# Side-chain swaps in an antibody Fv against a DUF4253 protein

The target is a DUF4253 domain-containing protein from an unclassified Nocardiopsis, and the sequence here may be a single domain of it. The site is mostly β-strand with adjoining loops, a surface that mixes small and hydrophobic side chains with charged ones.

Target sequence: MNTEEAVERLEEHITNTVAVLPETLELEPVGPVIKGASCDDPTDGGSQDRVMAARSYWLTGLPVEDNEANAELLHQYWTDHGYVMVHDDRPDDMYIAVRNEEDAFSLALRSNIDGKLSISASSPCFWPEGTPPA

Starting Fv: VH: EVKLEESGGGLVQPGGSMKLSCAASGFGRLDPKNDWVRQSPEKGLEWVAEIYNFMGFIAIHYAESVKGRFTVSRDDSKSSVYLQMNSLRAEDTGIYYCSGGAREYWGQGTLVTVSA VL: QVVLTQSPGIMSASPGEKVTITCSASSSDDYTYWFQQKPGTSPKLWIYSTHILMSGVPARFRGSGSGTSYSLTISRMEAEDAATYYCQQWDDYTYTFGGGTKLEIK

In silico complex, binder last:
Amino acid sequence: MNTEEAVERLEEHITNTVAVLPETLELEPVGPVIKGASCDDPTDGGSQDRVMAARSYWLTGLPVEDNEANAELLHQYWTDHGYVMVHDDRPDDMYIAVRNEEDAFSLALRSNIDGKLSISASSPCFWPEGTPPA
Amino acid sequence: EVKLEESGGGLVQPGGSMKLSCAASGFGRLDPKNDWVRQSPEKGLEWVAEIYNFMGFIAIHYAESVKGRFTVSRDDSKSSVYLQMNSLRAEDTGIYYCSGGAREYWGQGTLVTVSA
Amino acid sequence: QVVLTQSPGIMSASPGEKVTITCSASSSDDYTYWFQQKPGTSPKLWIYSTHILMSGVPARFRGSGSGTSYSLTISRMEAEDAATYYCQQWDDYTYTFGGGTKLEIK
Repeated sequence: MNTEEAVERLEEHITNTVAVLPETLELEPVGPVIKGASCDDPTDGGSQDRVMAARSYWLTGLPVEDNEANAELLHQYWTDHGYVMVHDDRPDDMYIAVRNEEDAFSLALRSNIDGKLSISASSPCFWPEGTPPA
Repeated sequence: EVKLEESGGGLVQPGGSMKLSCAASGFGRLDPKNDWVRQSPEKGLEWVAEIYNFMGFIAIHYAESVKGRFTVSRDDSKSSVYLQMNSLRAEDTGIYYCSGGAREYWGQGTLVTVSA
Repeated sequence: QVVLTQSPGIMSASPGEKVTITCSASSSDDYTYWFQQKPGTSPKLWIYSTHILMSGVPARFRGSGSGTSYSLTISRMEAEDAATYYCQQWDDYTYTFGGGTKLEIK
């Protein structure tokens, strides 16, 4: 998997996940897509030349009073589609984090102090060109 | 409610080093994305660095003006973010803010003065 | 890297006046943030994603713009709106603030 493919998979994970939410949903970028960020996980045995990709969106167009119901829709989607629950801190904190067992991509749902939801996705570590350098 | 508090600022000579700390209180959980932003009368607000931690994966970016001299890190067990500043210059003088949630939450700032 | 130019650098307005602060970008980007800062305090996120008000921001505030031109508008100036306003954008991993607009009450 190269950088372009990793970004494409991030967006696919997000798009498929949020498709279970109401039609009033609009995705607003929190910031630019992260590409080529240095991978700092020393426990996976990888070189420091590996990178990761990540993306976050605000989930707008959803009433705050519906947050618990919408979080449950995402939880159910993830459970049904091969994601493992890493965190579910409800009701104390609106924070759900998952990892896909097939491709190791991770996603999280979080609310801010005003109850506004965001969705984030990140790739595992990968080589920018898709294979280790020669 | 998340509350951020910076510490570690003070007076330092050019070429010196200093380490800033940013502690989260309230719910105590650091956001996945934290930033350092500084402010001076000459330059206004200037972004310094970001650290993005998502489930054990860390992405770090620096402003070109500080790259190679500053190192950002975080310790989730202490709900804290750090900024190690080396080879300090007069132009690094300013109030340093820690922020989280894509700059939604800001601390009160800590003053760094780099002067001979 | 994007360069943000705010205009004006300083202005005064009487209560009830309409205020417009502009932010011009050297390159096109649809993601503009606005921050309000009062003396002795840290900046506060005021408007995000160009037009969405943060919780607690009065409805008299409006964010607008596209391409290289963005603005913050106050429909009717109030004394509490006197502050310095900064716009902010990003380009890849680089975040840039405008130089600020100091808004004073007459």

Every structure and every effect on binding described here comes from computation, not measurement. Binder residues are marked HC or LC for the heavy or light chain, and unmarked residues belong to the target. Numbering runs sequentially along each chain. Each variant is compared with the parent, the best design up to that point.

In the starting model, CDR-H1 lies near D89, Y95 and R110, CDR-H2 covers A54 and the strand from S106 to A108, and CDR-H3 reaches N112 and I113. The light chain follows the stretch from P29 to K35 and also meets W58 and K116.

## HC F54E

HC F54E, in CDR-H2, is predicted to be neutral and is not kept. The phenylalanine lies across S106, L107, A108 and S122. The glutamate instead rests against Y95, hydrogen-bonds to it and forms a salt bridge with R110, while HC F57 gains contact with A54 and HC A59 with I34. The new interactions appear to offset the lost ring packing.

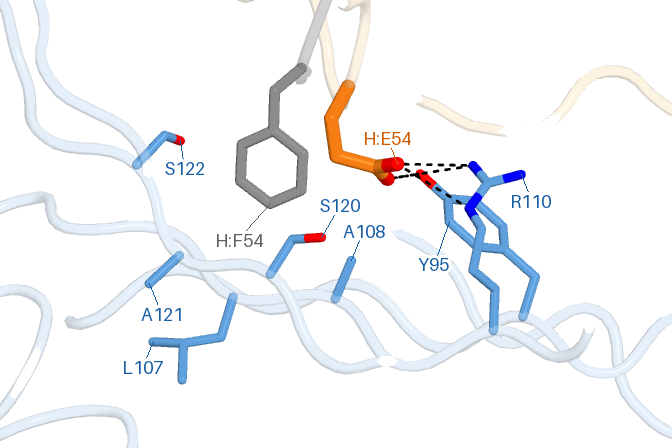
HC F54E among target Y95, A108, R110 and S122, with the old side chain gray, the new one orange and target residues blue. The close-ups each come from a single predicted structure, whose polar contacts are dashed; the text follows the consensus of the predictions, so the two can differ.

## LC W90R

LC W90R ranks far lower, and the parent stands. This CDR-L3 tryptophan covers V30, G31 and P32, where the glycine leaves room for a flat ring to approach the backbone. With arginine, the Fv cannot be placed reliably, so there are no new contacts to interpret. A flexible, charged side chain is probably a poor substitute on this nonpolar patch.

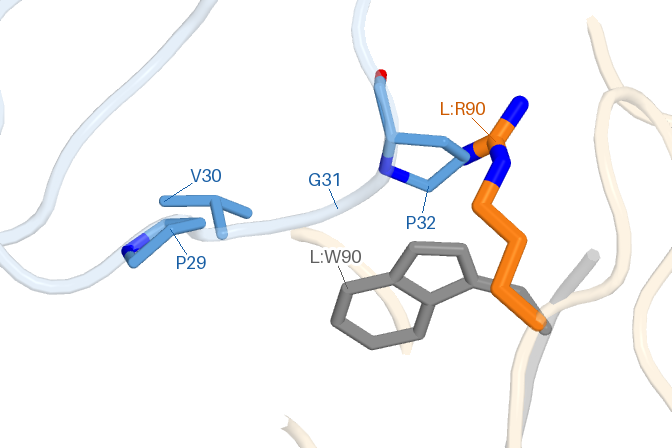
LC W90R, with the variant laid onto the parent's pose, beside target P29, V30, G31 and P32.

## HC K33Y

HC K33Y is predicted to strengthen binding greatly, and this variant becomes the parent. The CDR-H1 lysine has no consistent partner on the target, whereas the tyrosine sits against V30 and S56 and hydrogen-bonds to the serine. A ring tipped with a hydroxyl suits that pairing of nonpolar and polar residues, which likely explains much of the gain.

Other shifts may contribute. HC F54 picks up A121, and HC R29 gains packing and a hydrogen bond with H87, giving up its salt bridge to D93 and its closeness to the like-charged R110.

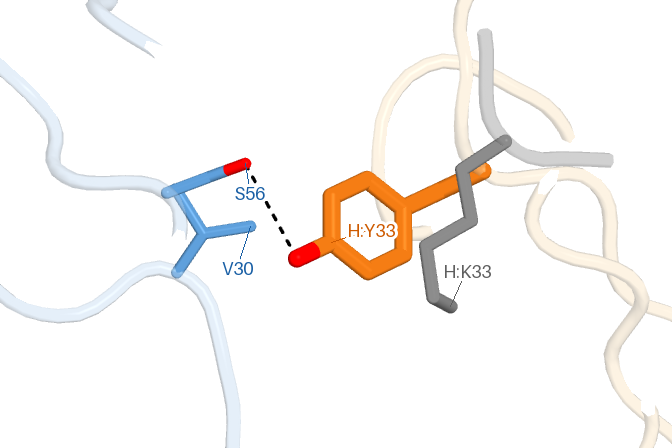
HC K33Y with target V30 and S56.

## HC Y105D

In CDR-H3, HC Y105D is predicted to be strongly deleterious and is dropped. The tyrosine only grazes N112 and I113, and the aspartate holds no lasting contact, a small local change for so large an effect. But packing is also lost between HC P32 and R110, HC E104 and N112, and LC I52 and T60. The ring may support the shape of the binding surface, and another carboxylate beside HC E104 may be unwelcome near the loop carrying D114.

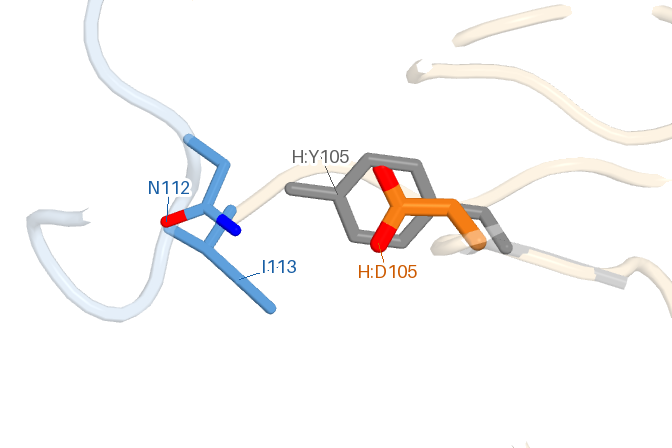
HC Y105D with target N112 and I113.

## HC Y52F

HC Y52F ranks higher and is carried forward alongside HC K33Y. Either ring at this CDR-H2 position lies against I34 and A54, so the contacts alone do not explain the gain. The tyrosine hydroxyl has no hydrogen bond to the target, and removing it plausibly avoids the cost of stripping water from a polar group in nonpolar surroundings.

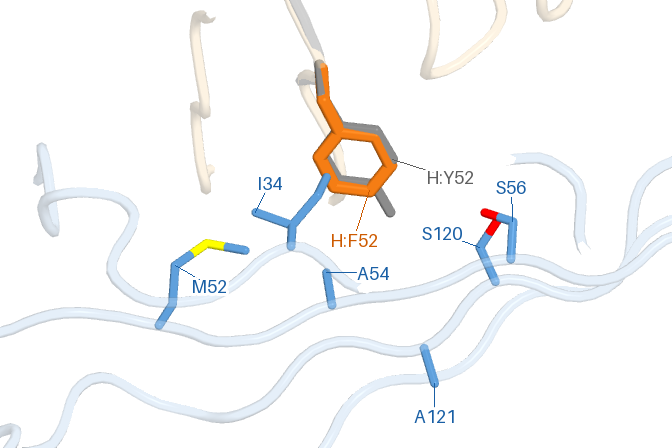
HC Y52F among target I34, M52, A54 and S56.

## HC I58S

The ranking is essentially unchanged by HC I58S, so the parent stays. The CDR-H2 isoleucine merely brushes A37, S38 and M52, and the serine keeps a light touch on A37 and S38. Little hydrophobic surface seems to be buried here, leaving little for a smaller, polar residue to lose.

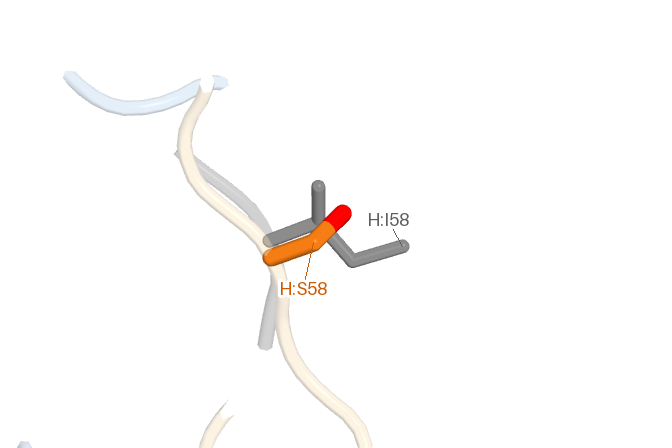
HC I58S, with no target residue close enough to be drawn.

## HC G28K

HC G28K, in CDR-H1, is predicted to be neutral and is set aside. The glycine just reaches D93, and the lysine makes fuller contact with it, but no salt bridge forms despite the opposite charges. Any modest attraction may be cancelled by the cost of ordering a long side chain.

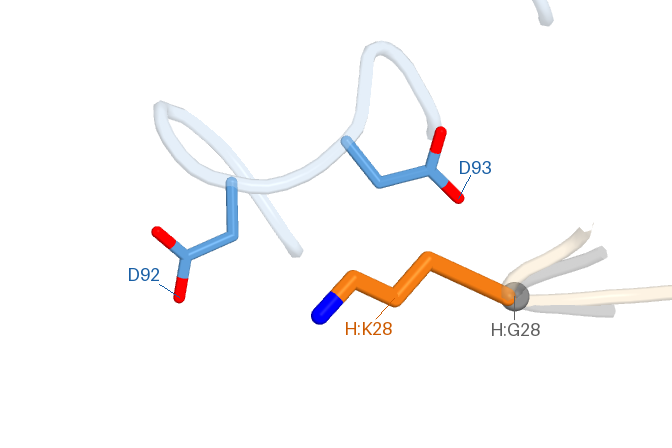
HC G28K near target D92 and D93.

## LC Y33D

With LC Y33D, the variant ranks level with the parent and does not replace it. The CDR-L1 tyrosine hydrogen-bonds to W58 and the backbone of V30, while the shorter aspartate has no stable contact. Those bonds apparently bring little net benefit, perhaps because water can satisfy the same groups.

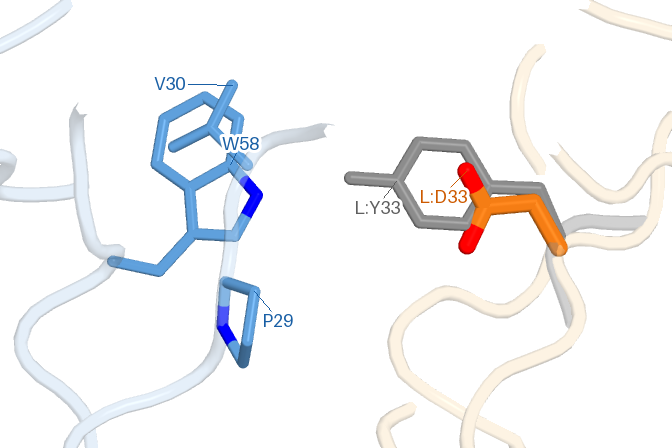
LC Y33D with target P29, V30 and W58.

## HC F57D

HC F57D is predicted to leave binding about the same and is not adopted. The CDR-H2 phenylalanine leans on M52 and P124. The aspartate keeps M52, loses P124 and adds a hydrogen bond to S122. As at HC position 54, this looks like an even trade of ring packing for a polar interaction.

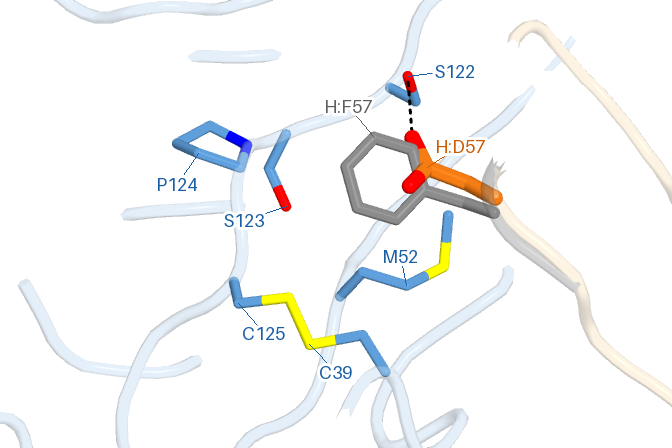
HC F57D among target M52, S122, P124 and C125.

## HC A102G

HC A102G is predicted to weaken binding, so the CDR-H3 alanine stays. It makes only glancing contact with V30 and W58, and glycine retains just the touch on V30. Elsewhere, HC R103 gains a hydrogen bond to the V30 backbone, but HC Y33 loses its bond to S56. Removing the methyl group may loosen the loop and disturb the seating of that tyrosine.

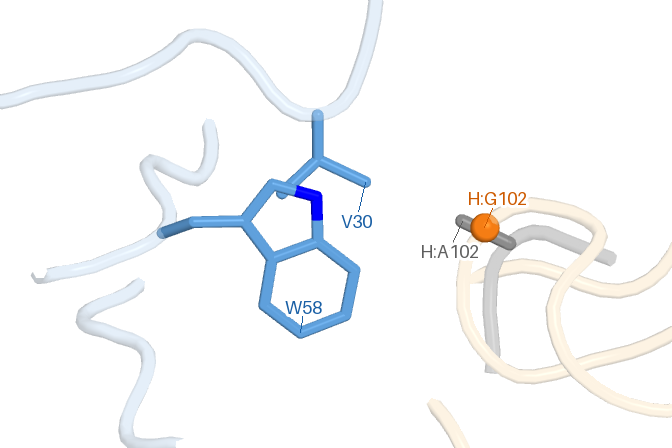
HC A102G with target V30 and W58.

## HC G28T

HC G28T ranks about the same as the parent, which is retained. Threonine skims D89 as well as D93, without engaging either firmly. Since glycine, lysine and threonine all fare alike, this CDR-H1 position seems peripheral, and the loop does not appear to need glycine's backbone freedom.

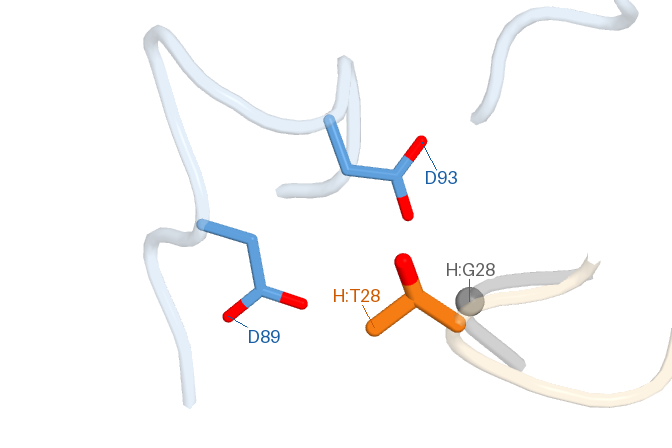
HC G28T near target D89 and D93.

## HC R29S

The prediction for HC R29S is neutral, and the swap is not kept. In the parent, this CDR-H1 arginine forms a salt bridge with D89, hydrogen-bonds to H87 and lies against H87 and Y95. Serine maintains none of this. The contacts would suggest a penalty, but the arginine may pay about as much in desolvation and lost mobility as it earns.

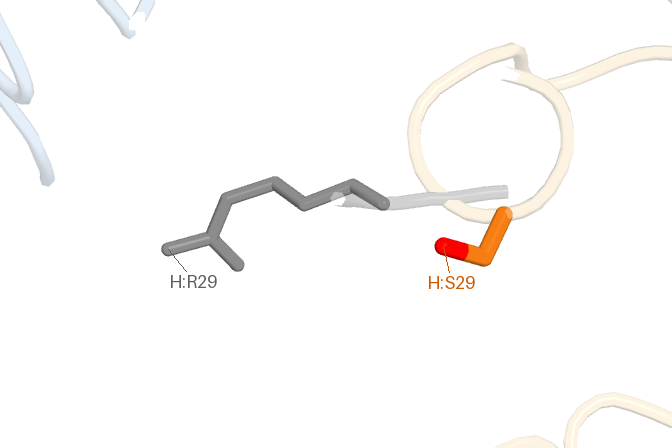
HC R29S, with the parent laid onto the variant's pose and no target residue close enough to be drawn.

## LC Y48F

LC Y48F, a framework swap, makes no clear difference to the ranking and is left out. Both rings contact W58, T60 and K116, and the variant adds packing between HC Y105 and I113. The hydroxyl seems dispensable here, though removing it brings none of the benefit seen at HC position 52.

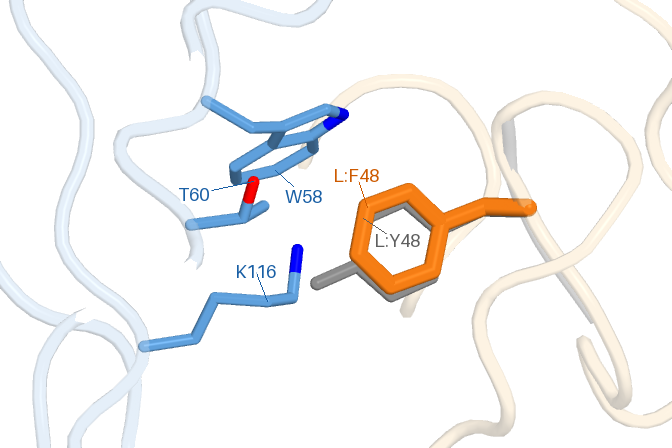
LC Y48F with target W58, T60 and K116.

## HC R29Y

HC R29Y is predicted to be neutral, leaving the parent in place. The tyrosine finds no steady partner, and the arginine's interactions with H87, D89 and Y95 disappear. A small residue and a large aromatic one thus shed the same network without apparent cost, suggesting that it adds little overall.

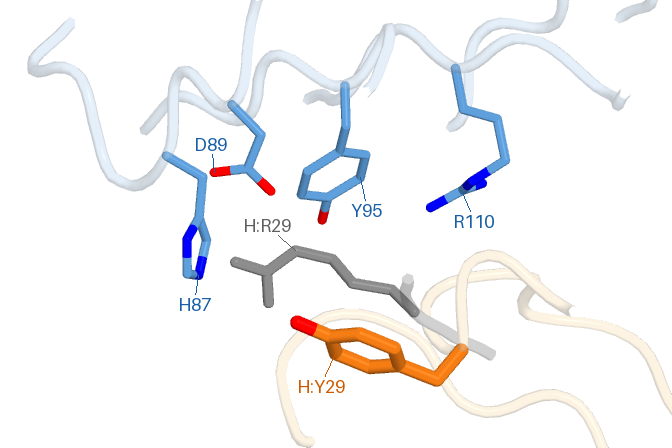
HC R29Y among target H87, D89, Y95 and R110.

## LC Y31L

LC Y31L ranks lower and is discarded. Both side chains at this CDR-L1 position rest on P29, so the difference seems indirect. LC Y33 exchanges its hydrogen bond to W58 for one to the P29 backbone, and HC Y33 loses its bond to S56. Because LC Y33D gives up the W58 bond without penalty, the S56 bond is the likelier cause. It also disappears with HC A102G, although neither variant isolates its contribution.

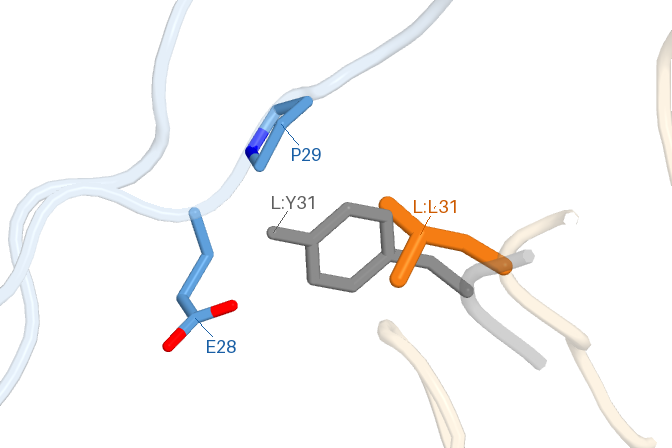
LC Y31L beside target E28 and P29.

## HC M55F

HC M55F is predicted to be deleterious, and the CDR-H2 methionine is retained. Both residues contact V86, A97 and S106, so no lost partner accounts for the result. Methionine can bend to follow a strand surface, and a rigid, bulkier ring may fit the same space less comfortably.

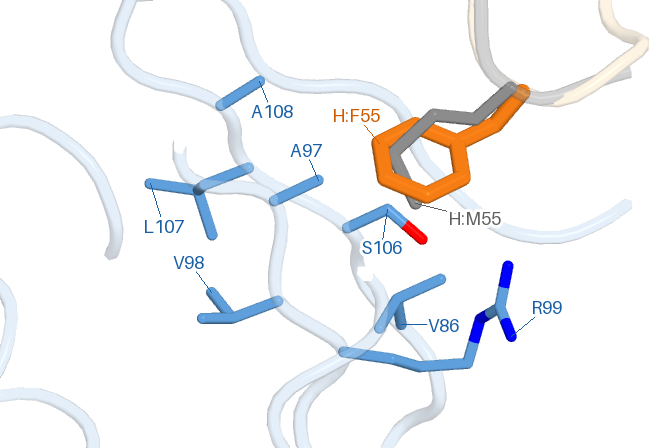
HC M55F among target V86, A97, S106 and neighbouring residues.

## The design with HC K33Y and HC Y52F

The best design carries HC K33Y and HC Y52F. It ranks far higher than the starting Fv, and its interface is predicted with confidence.

Final Fv: VH: EVKLEESGGGLVQPGGSMKLSCAASGFGRLDPYNDWVRQSPEKGLEWVAEIFNFMGFIAIHYAESVKGRFTVSRDDSKSSVYLQMNSLRAEDTGIYYCSGGAREYWGQGTLVTVSA VL: QVVLTQSPGIMSASPGEKVTITCSASSSDDYTYWFQQKPGTSPKLWIYSTHILMSGVPARFRGSGSGTSYSLTISRMEAEDAATYYCQQWDDYTYTFGGGTKLEIK

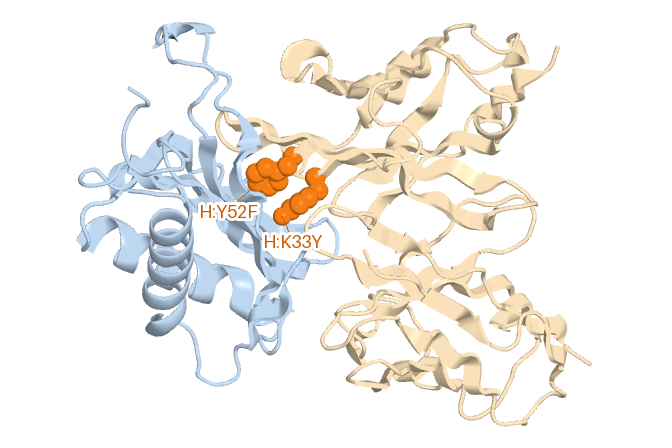
The whole final complex, with the target pale blue, the binder pale orange and the side chains that differ from the start shown as orange spheres.

## What this target wants from a binder

The predictions favor aromatic rings over the small and nonpolar residues around V30, I34, A54 and S56. Tyrosine suits HC position 33, where it can hydrogen-bond to S56, and phenylalanine suits HC position 52, where the partners are I34 and A54. They also favor keeping LC W90 across P29 to P32, LC Y31 on P29 and the flexible HC M55 against V86, A97 and S106. HC A102 and HC Y105 are worth preserving despite their slight contact, possibly because they support the rest of the interface.

HC positions 28, 29 and 58 and LC positions 33 and 48 tolerate the single swaps tried, and HC positions 54 and 57 each accept an acidic residue that finds a polar partner. None of these swaps improves predicted binding. The predictions argue most strongly against replacing LC W90 with arginine or HC Y105 with aspartate, and also against glycine at HC position 102, leucine at LC position 31 and phenylalanine at HC position 55.